User: The target is the HotDog ACOT-type domain-containing protein from Planctomycetota.
Target sequence, possibly one domain of the protein: MMPRDTNAHGTIFGGVILSYMDQAGAIGARHTLLAAGAREKPLVSVAIDRVEFLKPIYVGDVVSFITNVTRTGKTSLTVQIVVNADRKGESVEMTRGSITYVTVELGAEGHAPVNLDA
Starting minibinder, the first parent sequence: LKHKFKKFRIILRIPSLEEMRKRLENFASSYEKLPDSSEDYTVYRLRLKGGASVLIKVYNDGSQTVEPIDSSPNGEPIDYDSVNFDGIEPIPQ

Predicted starting complex, target first:
Amino acid sequence: MMPRDTNAHGTIFGGVILSYMDQAGAIGARHTLLAAGAREKPLVSVAIDRVEFLKPIYVGDVVSFITNVTRTGKTSLTVQIVVNADRKGESVEMTRGSITYVTVELGAEGHAPVNLDA
Amino acid sequence: LKHKFKKFRIILRIPSLEEMRKRLENFASSYEKLPDSSEDYTVYRLRLKGGASVLIKVYNDGSQTVEPIDSSPNGEPIDYDSVNFDGIEPIPQ
């Protein structure tokens, strides 16, 4: 049974924040590829580095995700995601992490990695 | 790619509890609470639709960590250029 809401201290479950980081990272990766002249391709998320959620995020918070591609391989991009929330009128970093994506060609028998610039 | 990469910013408001539950169900292919919780934290395992697995520890003070789990069957680094992603859904656009 998945948690439906916050933990005992009222903070948002880290898995939910991670899901937003993953979505933001994929959007950032796609925008980076398009800006470099590559065609849009499906992405899979293949690795997530350690993340620490030391500052609580609550329902209703306005949160920004700042993404930056920090490394590329032949078929992969690693995206840093910095997560900020508004606190007392200032943007405060709540957490950060890195997620690695692979561009793929879809297939019925599985998805094959393709070069970023294919 | 040889371009310097531009930062990209996304802003959203953290949604209702029901929307968060639905999001977690769409994000993970499996999700389970592990029985080896300690008095200091509870451990959850998530397997992502993209194939990666993580442990999430929720501590009594409300802090949390995401810990990667090695997904290589033999403990060696994964060569993502040669892996076929069978049974994995690409991230929605």
């Amino acid at each position: 049974m998945m948690p439906r809401d916050t933990n005992a201290h009222g903070t948002i479950f880290g898995g939910v924040i991670l899901s937003y980081m993953d979505q933001a990272g994929a959007i950032g990766a796609r925008h980076t590829l398009l800006a470099a002249g590559a065609r849009e391709k499906p992405l899979v998320s293949v690795a997530i580095d350690r993340v620490e959620f030391l500052k609580p995020i609550y329902v209703g918070d306005v949160v920004s995700f700042i993404t930056n591609v920090t490394r590329t391989g032949k078929t992969s991009l690693t995206v840093q995601i910095v997560v900020n929330a508004d606190r007392k009128g200032e943007s405060v970093e709540m957490t950060r992490g890195s997620i690695t994506y692979v561009t793929v060609e879809l297939g019925a028998e599985g998805h094959a990695p393709v070069n970023l610039d294919a | 790619l040889k371009h310097k990469f531009k930062k990209f910013r996304i802003i959203l408001r953290i949604p209702s509890l029901e929307e968060m539950r639905k999001r977690l169900e769409n994000f993970a292919s499996s999700y389970e609470k592990l029985p080896d919780s300690s008095e200091d934290y509870t451990v959850y395992r998530l397997r992502l639709k993209g194939g990666a697995s993580v442990l999430i520890k929720v501590y009594n003070d409300g802090s949390q960590t995401v810990e990667p789990i090695d997904s290589s069957p033999n403990g060696e680094p994964i060569d993502y250029d040669s892996v076929n992603f069978d049974g994995i859904e690409p991230i929605p656009q």
Complex structures and binding outcomes alike are computer predictions, not measurements. The first design is V58Q + E67Q + I91R. What do those three positions do beforehand, and what happens?

Model: In the binder, V58 lies on a strand against the target's F13, E67 forms a salt bridge with target R50 from another strand, and I91, in the C-terminal loop, covers target A26, S45 and Y101 while its backbone pairs with L43. Predicted affinity is essentially unchanged, so the parent sequence stays. R91 gains a salt bridge with target D22 and keeps the L43 pairing, while Q58 and Q67 have only faint contact with F13 and R50. One charge pair may make up for the other, but the mutations came together.

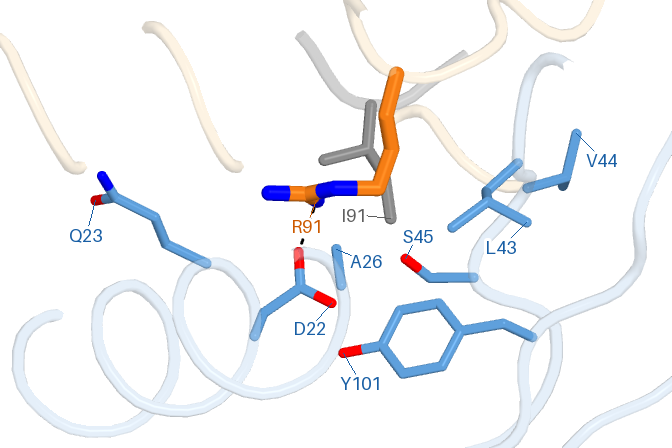
I91R on the binder near target D22, A26, L43 and Y101, with the old side chain gray, the new one orange and the target's residues blue. Throughout, dashed lines are the polar contacts of just the one model drawn; a bond that most other predictions lack is treated as absent in the text.

User: Next is Y44S. Y44 sits on the binder's third strand, against target P3 and F13. What does serine do there?

Model: By the model, this design is about as likely to bind as the parent sequence, which is kept. S44 loses P3 and only grazes F13. Serine is too small and polar to replace an aromatic ring, so the contact Y44 makes probably contributes little to the prediction.

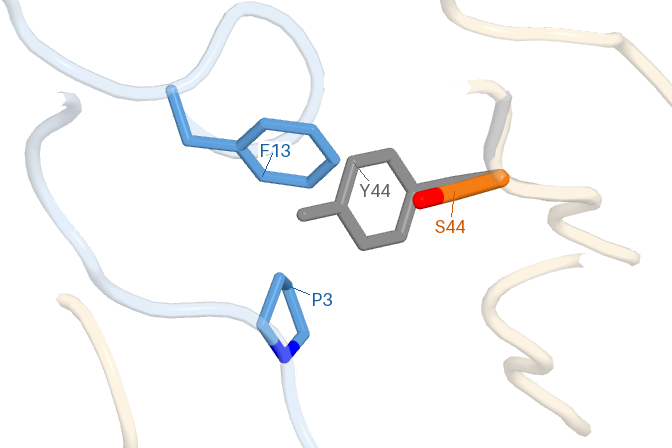
Y44S on the binder, beside target P3 and F13.

User: What about N60D? N60 is in a binder loop, and its backbone hydrogen-bonds to target H9.

Model: Computed binding stays level, and the parent sequence remains. D60 has no lasting contact with the target, so the bond to H9 is gone. That bond came from the backbone, not the side chain, and the contacts don't explain why it disappears. Its loss seems to cost little.

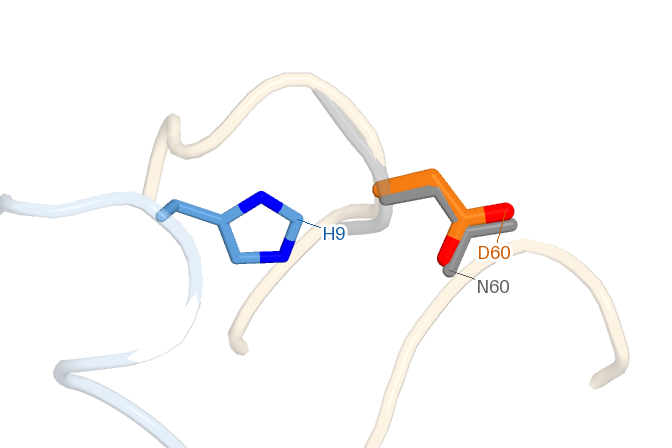
N60D in a binder loop, near target H9.

User: Next door is D61Y. D61 has only a slight contact with target H9. Does a large aromatic side chain change anything?

Model: Predicted affinity doesn't move, and D61 is retained in the parent sequence. Y61 settles against nothing on the target. A bigger ring helps only where there is a surface for it to cover, and the model shows none here.

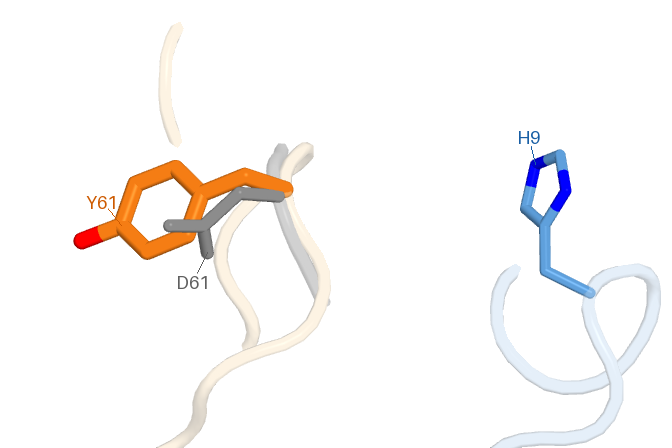
D61Y in a binder loop, near target H9.

User: Now Y44F + N60S, again from the parent sequence. Y44 touches target P3 and F13, and the backbone of N60 bonds to H9.

Model: In silico, the design performs on a par with the parent sequence, which stays in place. F44 keeps P3 and F13 and adds target T6, while S60 loses the H9 bond. Y44 made no hydrogen bond to the target, so removing its hydroxyl plausibly costs nothing.

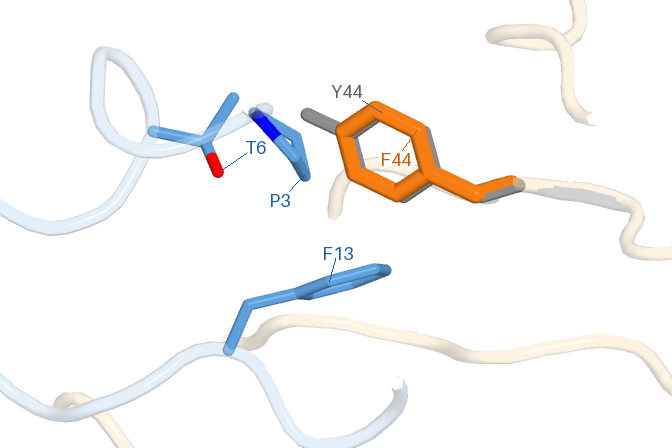
Y44F on the binder's third strand, with target P3, T6 and F13.

User: F5Y does the reverse, adding a hydroxyl. F5 is in the loop near the binder's N-terminus, against target T32, V69 and T72. How does it fare?

Model: Predicted affinity is about the same, so F5 stays. Y5 keeps all three contacts and gains a hydrogen bond to target T72. Tyrosine suits this mixed surface, but the model gives the extra bond no clear value.

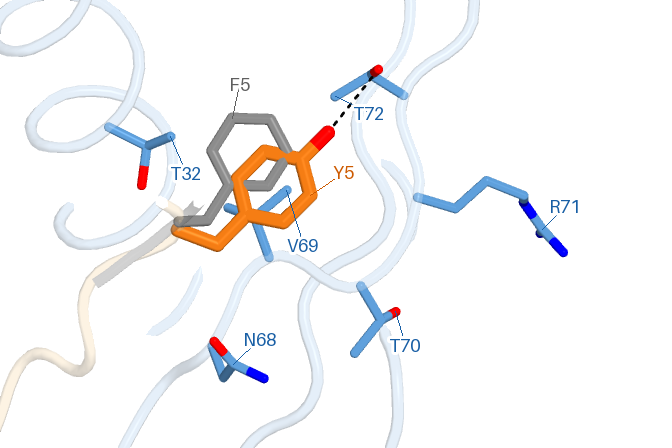
F5Y on the binder, with target T32, V69 and T72.

User: The next design is L46M + D81H + F85H. What are the old residues doing?

Model: L46, on the third strand, rests on target F13. D81, in a loop, contacts target K74 and T75 and hydrogen-bonds to T75. F85, in the same loop region, fills a space among target V44, V46, V102, V104, H111 and P113, and its backbone pairs with H111.

Computed binding neither rises nor falls, and the parent sequence is unchanged. M46 holds F13 and adds G15, while H81 loses its contacts. H85 turns up elsewhere, against target A26, with a backbone bond to Q23. The loop's position may not be firmly settled in the model, which makes these losses hard to weigh.

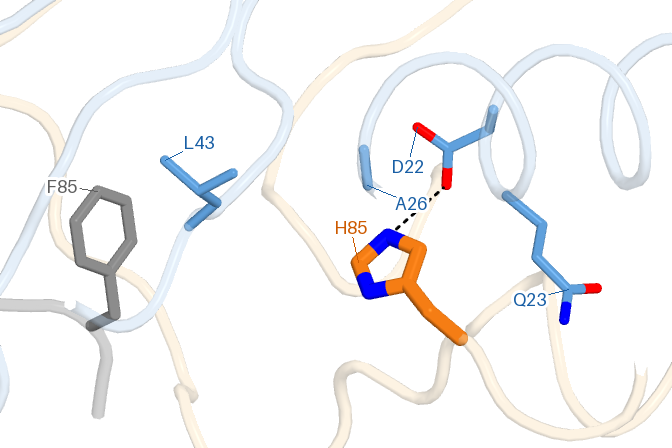
F85H on the binder, with target Q23 and A26 among the residues drawn and the old binder laid onto the new pose.

User: Then G50S + Y80D. G50 is in a loop with slight contact to target S45 and V46, and Y80 is in a later loop against target V46 and V102.

Model: Predicted affinity rises, and both mutations enter the parent sequence. S50 hydrogen-bonds to target S45. D80 now lies against I27 and forms a salt bridge with R30. The binder's F8 gives up its contacts with I27 and G28, so the change isn't all gain. Aspartate's negative charge suits positive R30, a likely part of the improvement, though the two mutations aren't separated.

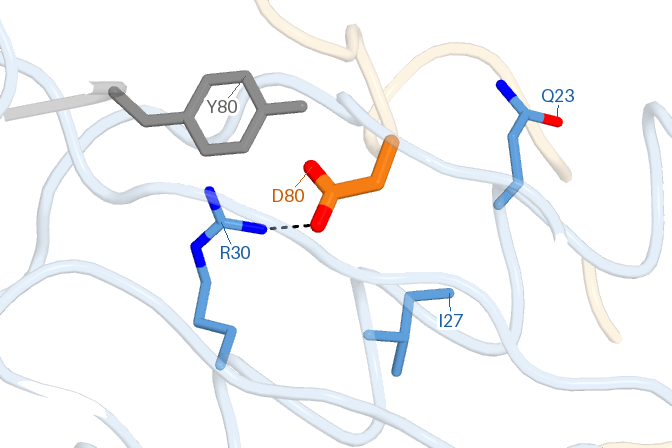
Y80D on the binder, with target I27 and R30 and the old binder laid onto the new pose.

User: From that new parent sequence, I88V trims a side chain near the binder's C-terminus. I88 packs against target I27. What follows?

Model: The model scores it level with the parent sequence, so I88 is kept. V88 makes only light contact with target I27 and H31. Valine is equally greasy but smaller, which may be why it reaches less, and the prediction hardly registers the difference.

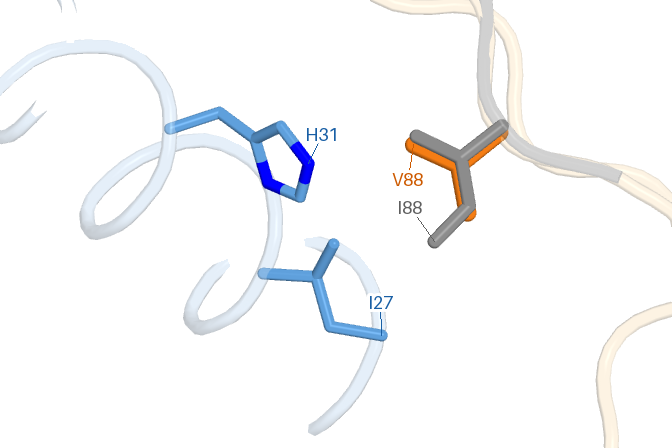
I88V on the binder, near target I27 and H31.

User: And N74S, in a binder loop where N74 lightly touches target H111?

Model: No real change in predicted affinity, and N74 stays. S74 has the same light contact with H111. Swapping one small polar side chain for another leaves this spot much as it was.

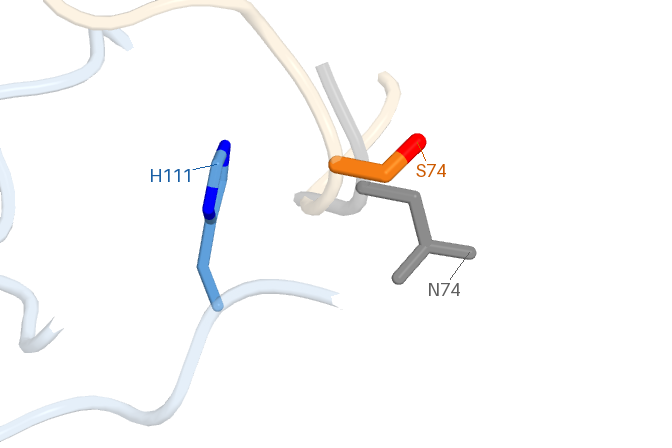
N74S in a binder loop, beside target H111.

User: F8Y is next. F8 is on the binder's first strand, against target H31, with its backbone paired to T67.

Model: This design outperforms the parent sequence in silico, and Y8 is carried forward. The ring stays against H31 and the T67 pairing holds, while the side chain adds a hydrogen bond to the backbone of H31. Tyrosine keeps the aromatic surface and brings a polar group, which probably accounts for the gain. As a single mutation, it gives a cleaner lesson than a combination.

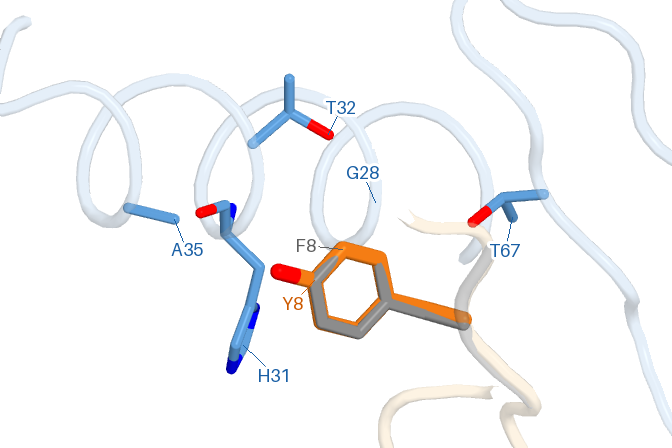
F8Y on the binder's first strand, with target H31 and T67.

User: Now the same position changes again, in Y8E + E76D + F85H. What is at stake?

Model: Y8 has the contacts just described. E76, in a loop, lightly touches target V44 and H111. F85 now sits among target Q23, A24, I27 and F65.

Predicted affinity falls sharply, and the parent sequence stays. E8 still touches H31 and keeps the T67 pairing, but its side chain no longer bonds to the H31 backbone. D76 grazes only V44, and H85 has no lasting contact. Losing two aromatic side chains, one to a charged residue, is a plausible cause, though the model doesn't say which mutation matters most. F85H was neutral earlier, when the loop sat elsewhere.

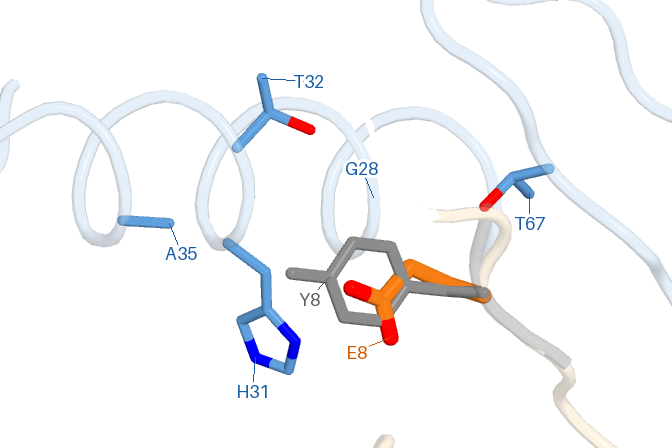
Y8E on the binder's first strand, with target H31 and T67.

User: I10F + R23N + Y31L also starts from the Y8 parent sequence. What do those residues touch?

Model: I10, on the first strand, covers target A24 and I27, and its backbone pairs with F65. R23, on the first helix, contacts S19 and Y20 and hydrogen-bonds to S19. Y31, on the second strand, touches M1 and P3 and bonds to the M1 backbone.

Computed binding goes up, and all three mutations are adopted. F10 keeps its old contacts and adds target G28 and T67. N23 stays on Y20 but trades S19 for a hydrogen bond to Q23. L31 gives up M1 and rests on P3 and F13. The larger ring at position 10 covers more greasy surface, a plausible contributor, but nothing isolates it from the other two.

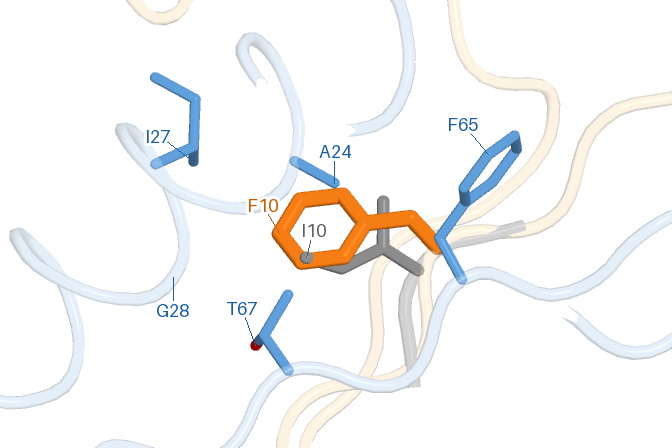
I10F on the binder's first strand, with target A24, I27, G28, F65 and T67.

User: With F10, N23 and L31 in place, consider L12M + P77D. L12 is on the first strand against target Y20 and F65, its backbone paired with V63. P77 is in a loop against P42, V44 and L106.

Model: Predicted affinity is lower, so neither mutation is kept. M12 retains every listed contact of L12, whereas D77 loses all of P77's. A charged aspartate is a poor match for a nonpolar patch, which makes P77D the likelier culprit, though the pair was never split.

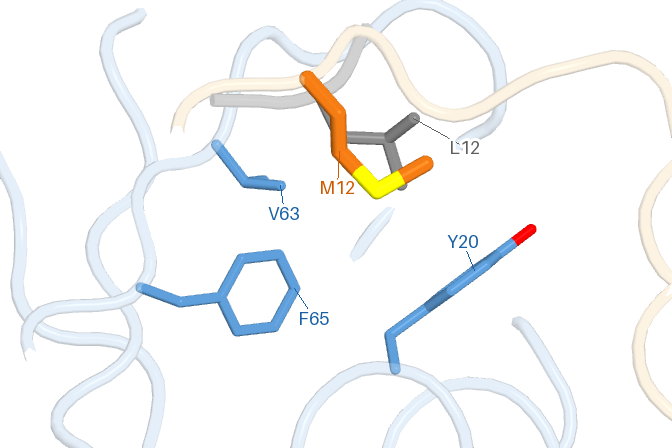
L12M on the binder's first strand, with target Y20, V63 and F65.

User: L24I + I78M + F85M swaps greasy residues for other greasy ones. Where are they?

Model: L24, on the first helix, makes light contact with target M2, G15, V16 and S19. I78, in a loop, covers D22, Q23 and A26. F85 sits among Y20, Q23, A24 and F65.

The design is less likely to bind, by the model, and the parent sequence stands. I24 moves onto F13. M78 keeps its contacts and adds backbone bonds to R30 and L43. M85 holds only A24 and F65. Losing the aromatic ring at 85 may hurt, but the contacts don't settle which mutation is responsible.

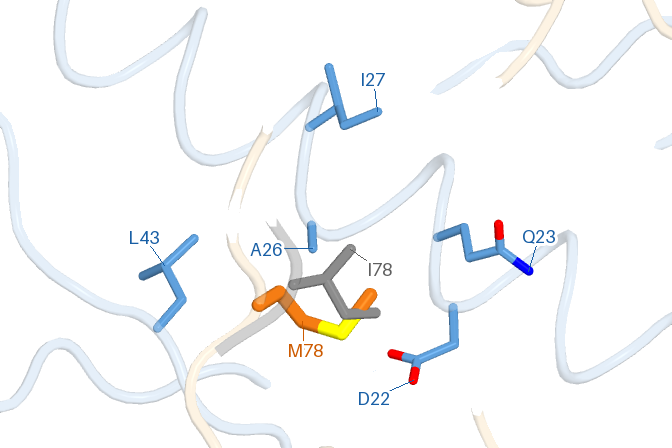
I78M in a binder loop, with target D22, Q23 and A26.

User: What of N23G + F27G + E67R? N23 touches target Y20 and bonds to Q23, F27 lies on the same helix against Q23, and E67 has its salt bridge with R50.

Model: It underperforms the parent sequence in silico and is dropped. G23 has just a backbone bond to target S19, G27 grazes S19 and Q23, and R67 has no lasting contact. Glycine has no side chain to offer, and arginine would repel positive R50. Either could contribute, and the design doesn't separate them.

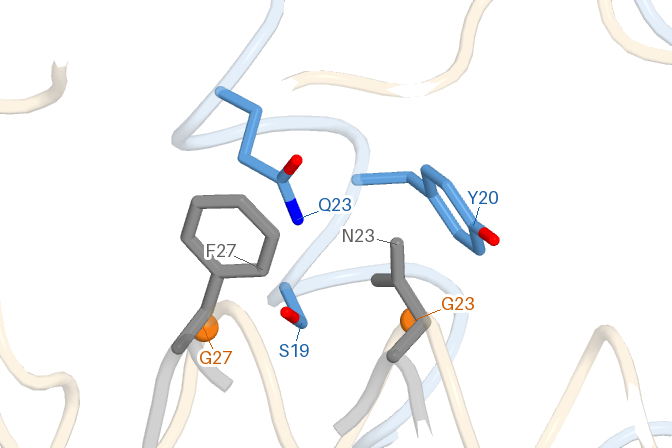
N23G and F27G on the binder's first helix, with target S19, Y20 and Q23.

User: N23S then tests position 23 alone, where N23 touches Y20 and bonds to Q23.

Model: Predicted affinity holds steady, and N23 stays in the parent sequence. S23 only brushes target Y20 and Q23, without the hydrogen bond. Serine is polar but shorter, which may explain the weaker contact. The bond to Q23 therefore looks dispensable in the model.

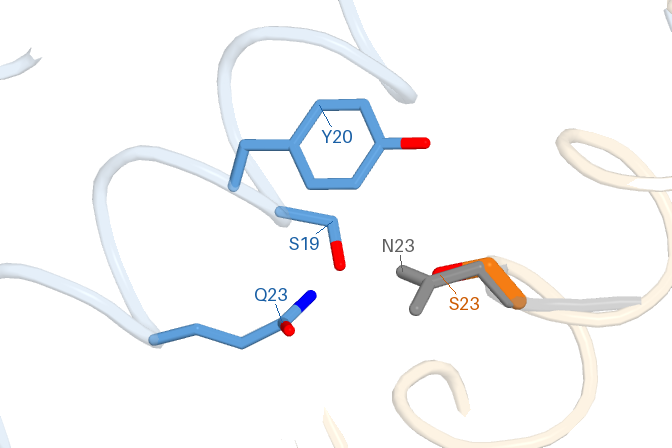
N23S on the binder's first helix, with target Y20 and Q23.

User: Next, I14R + L48F + N60V. What do the old residues do?

Model: I14, on the first strand, is buried among target I12, I57, Y58, V59, D61 and V63, with backbone pairing to G60 and D61. L48, on the third strand, touches D22, and N60's backbone bonds to H9.

Predicted affinity drops, and the parent sequence is kept. R14 leaves the greasy cluster for G60 and V62, bonds to the G60 backbone and keeps only the D61 pairing. F48 finds L18, S19 and I48, while V60 loses H9. A charged arginine fits poorly among nonpolar side chains, so I14R is the main suspect. Losing the H9 bond was harmless in N60D, but the three mutations aren't separated here.

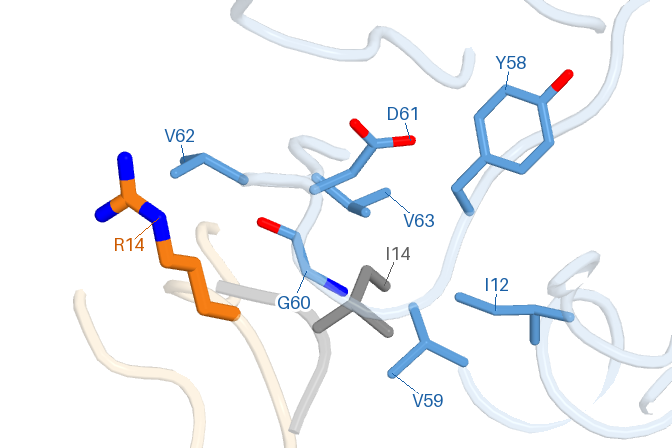
I14R on the binder's first strand, with target I12, Y58, V59, G60, D61, V62 and V63.

User: Last is A52R. A52 is on the fourth strand, against target S45 and I48, with its backbone paired to S45.

Model: Computed binding goes down by a large margin, and A52 stays. R52 loses the backbone pairing with S45 and the contact with I48. Its side chain instead reaches V46 and bonds to that residue's backbone. A long, charged side chain probably doesn't fit where small alanine lets the strands pair closely. Here a single mutation carries the whole effect.

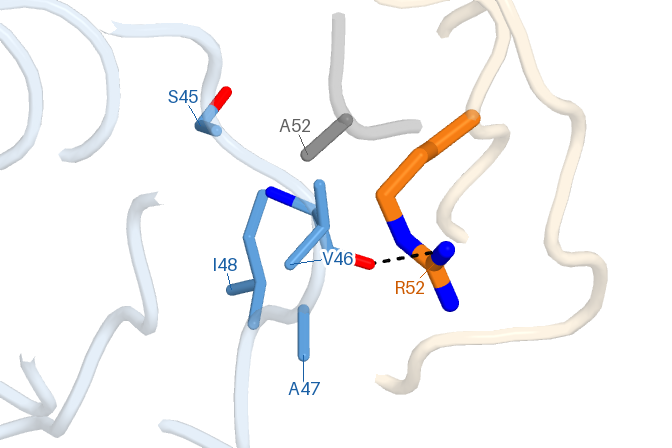
A52R on the binder's fourth strand, with target S45, V46 and I48.

User: Which design is best overall, then?

Model: The one that took in I10F + R23N + Y31L. Relative to the start it carries F8Y, I10F, R23N, Y31L, G50S and Y80D. Its predicted affinity is far higher than the starting design's, and the model is confident in the interface, though real binding remains unknown.
Final sequence: LKHKFKKYRFILRIPSLEEMRKNLENFASSLEKLPDSSEDYTVYRLRLKSGASVLIKVYNDGSQTVEPIDSSPNGEPIDDDSVNFDGIEPIPQ

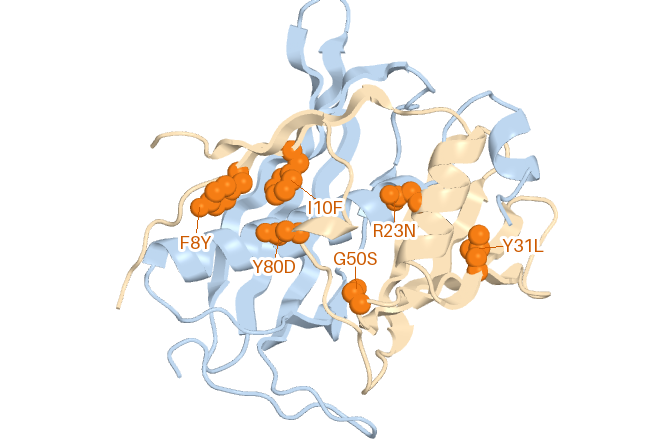
The whole final complex, target pale blue and binder pale orange, with the side chains that differ from the start as orange spheres.

User: What does this target want from a binder?

Model: The predictions favor a first strand that pairs with the target's G60 to T67 stretch and presents mostly greasy or aromatic side chains. Position 8 wants tyrosine, for its ring and its bond to the H31 backbone; glutamate there was part of a much weaker design. Position 10 appears to suit a large ring over A24, I27 and G28. Position 12 holds a greasy residue against Y20 and F65, and position 14 wants one among I12, I57, V59 and V63, where arginine looks unsuitable.

On the fourth strand, position 52 should stay small so the backbone can pair with S45. This is the clearest warning, since arginine alone does great harm in the model. Nearby, serine at 50 can bond to S45.

In the later loops, a negative charge at 80 suits R30, a nonpolar residue at 77 suits P42, V44 and L106, and an aromatic at 85 seems to help once the loop sits near A24 and F65. These three lessons rest on combined mutations. Glutamate at 67 matches R50, though losing that charge was tolerated in one combination; a positive charge there is best avoided.

Other positions are forgiving. Changes at 5, 44, 60, 61, 74 and 88, and serine at 23, leave predicted affinity about level, even when a contact is lost or gained. So a new contact alone is no promise of improvement: the predictions favor keeping the strand pairing intact, matching greasy with greasy, and placing charges opposite their partners.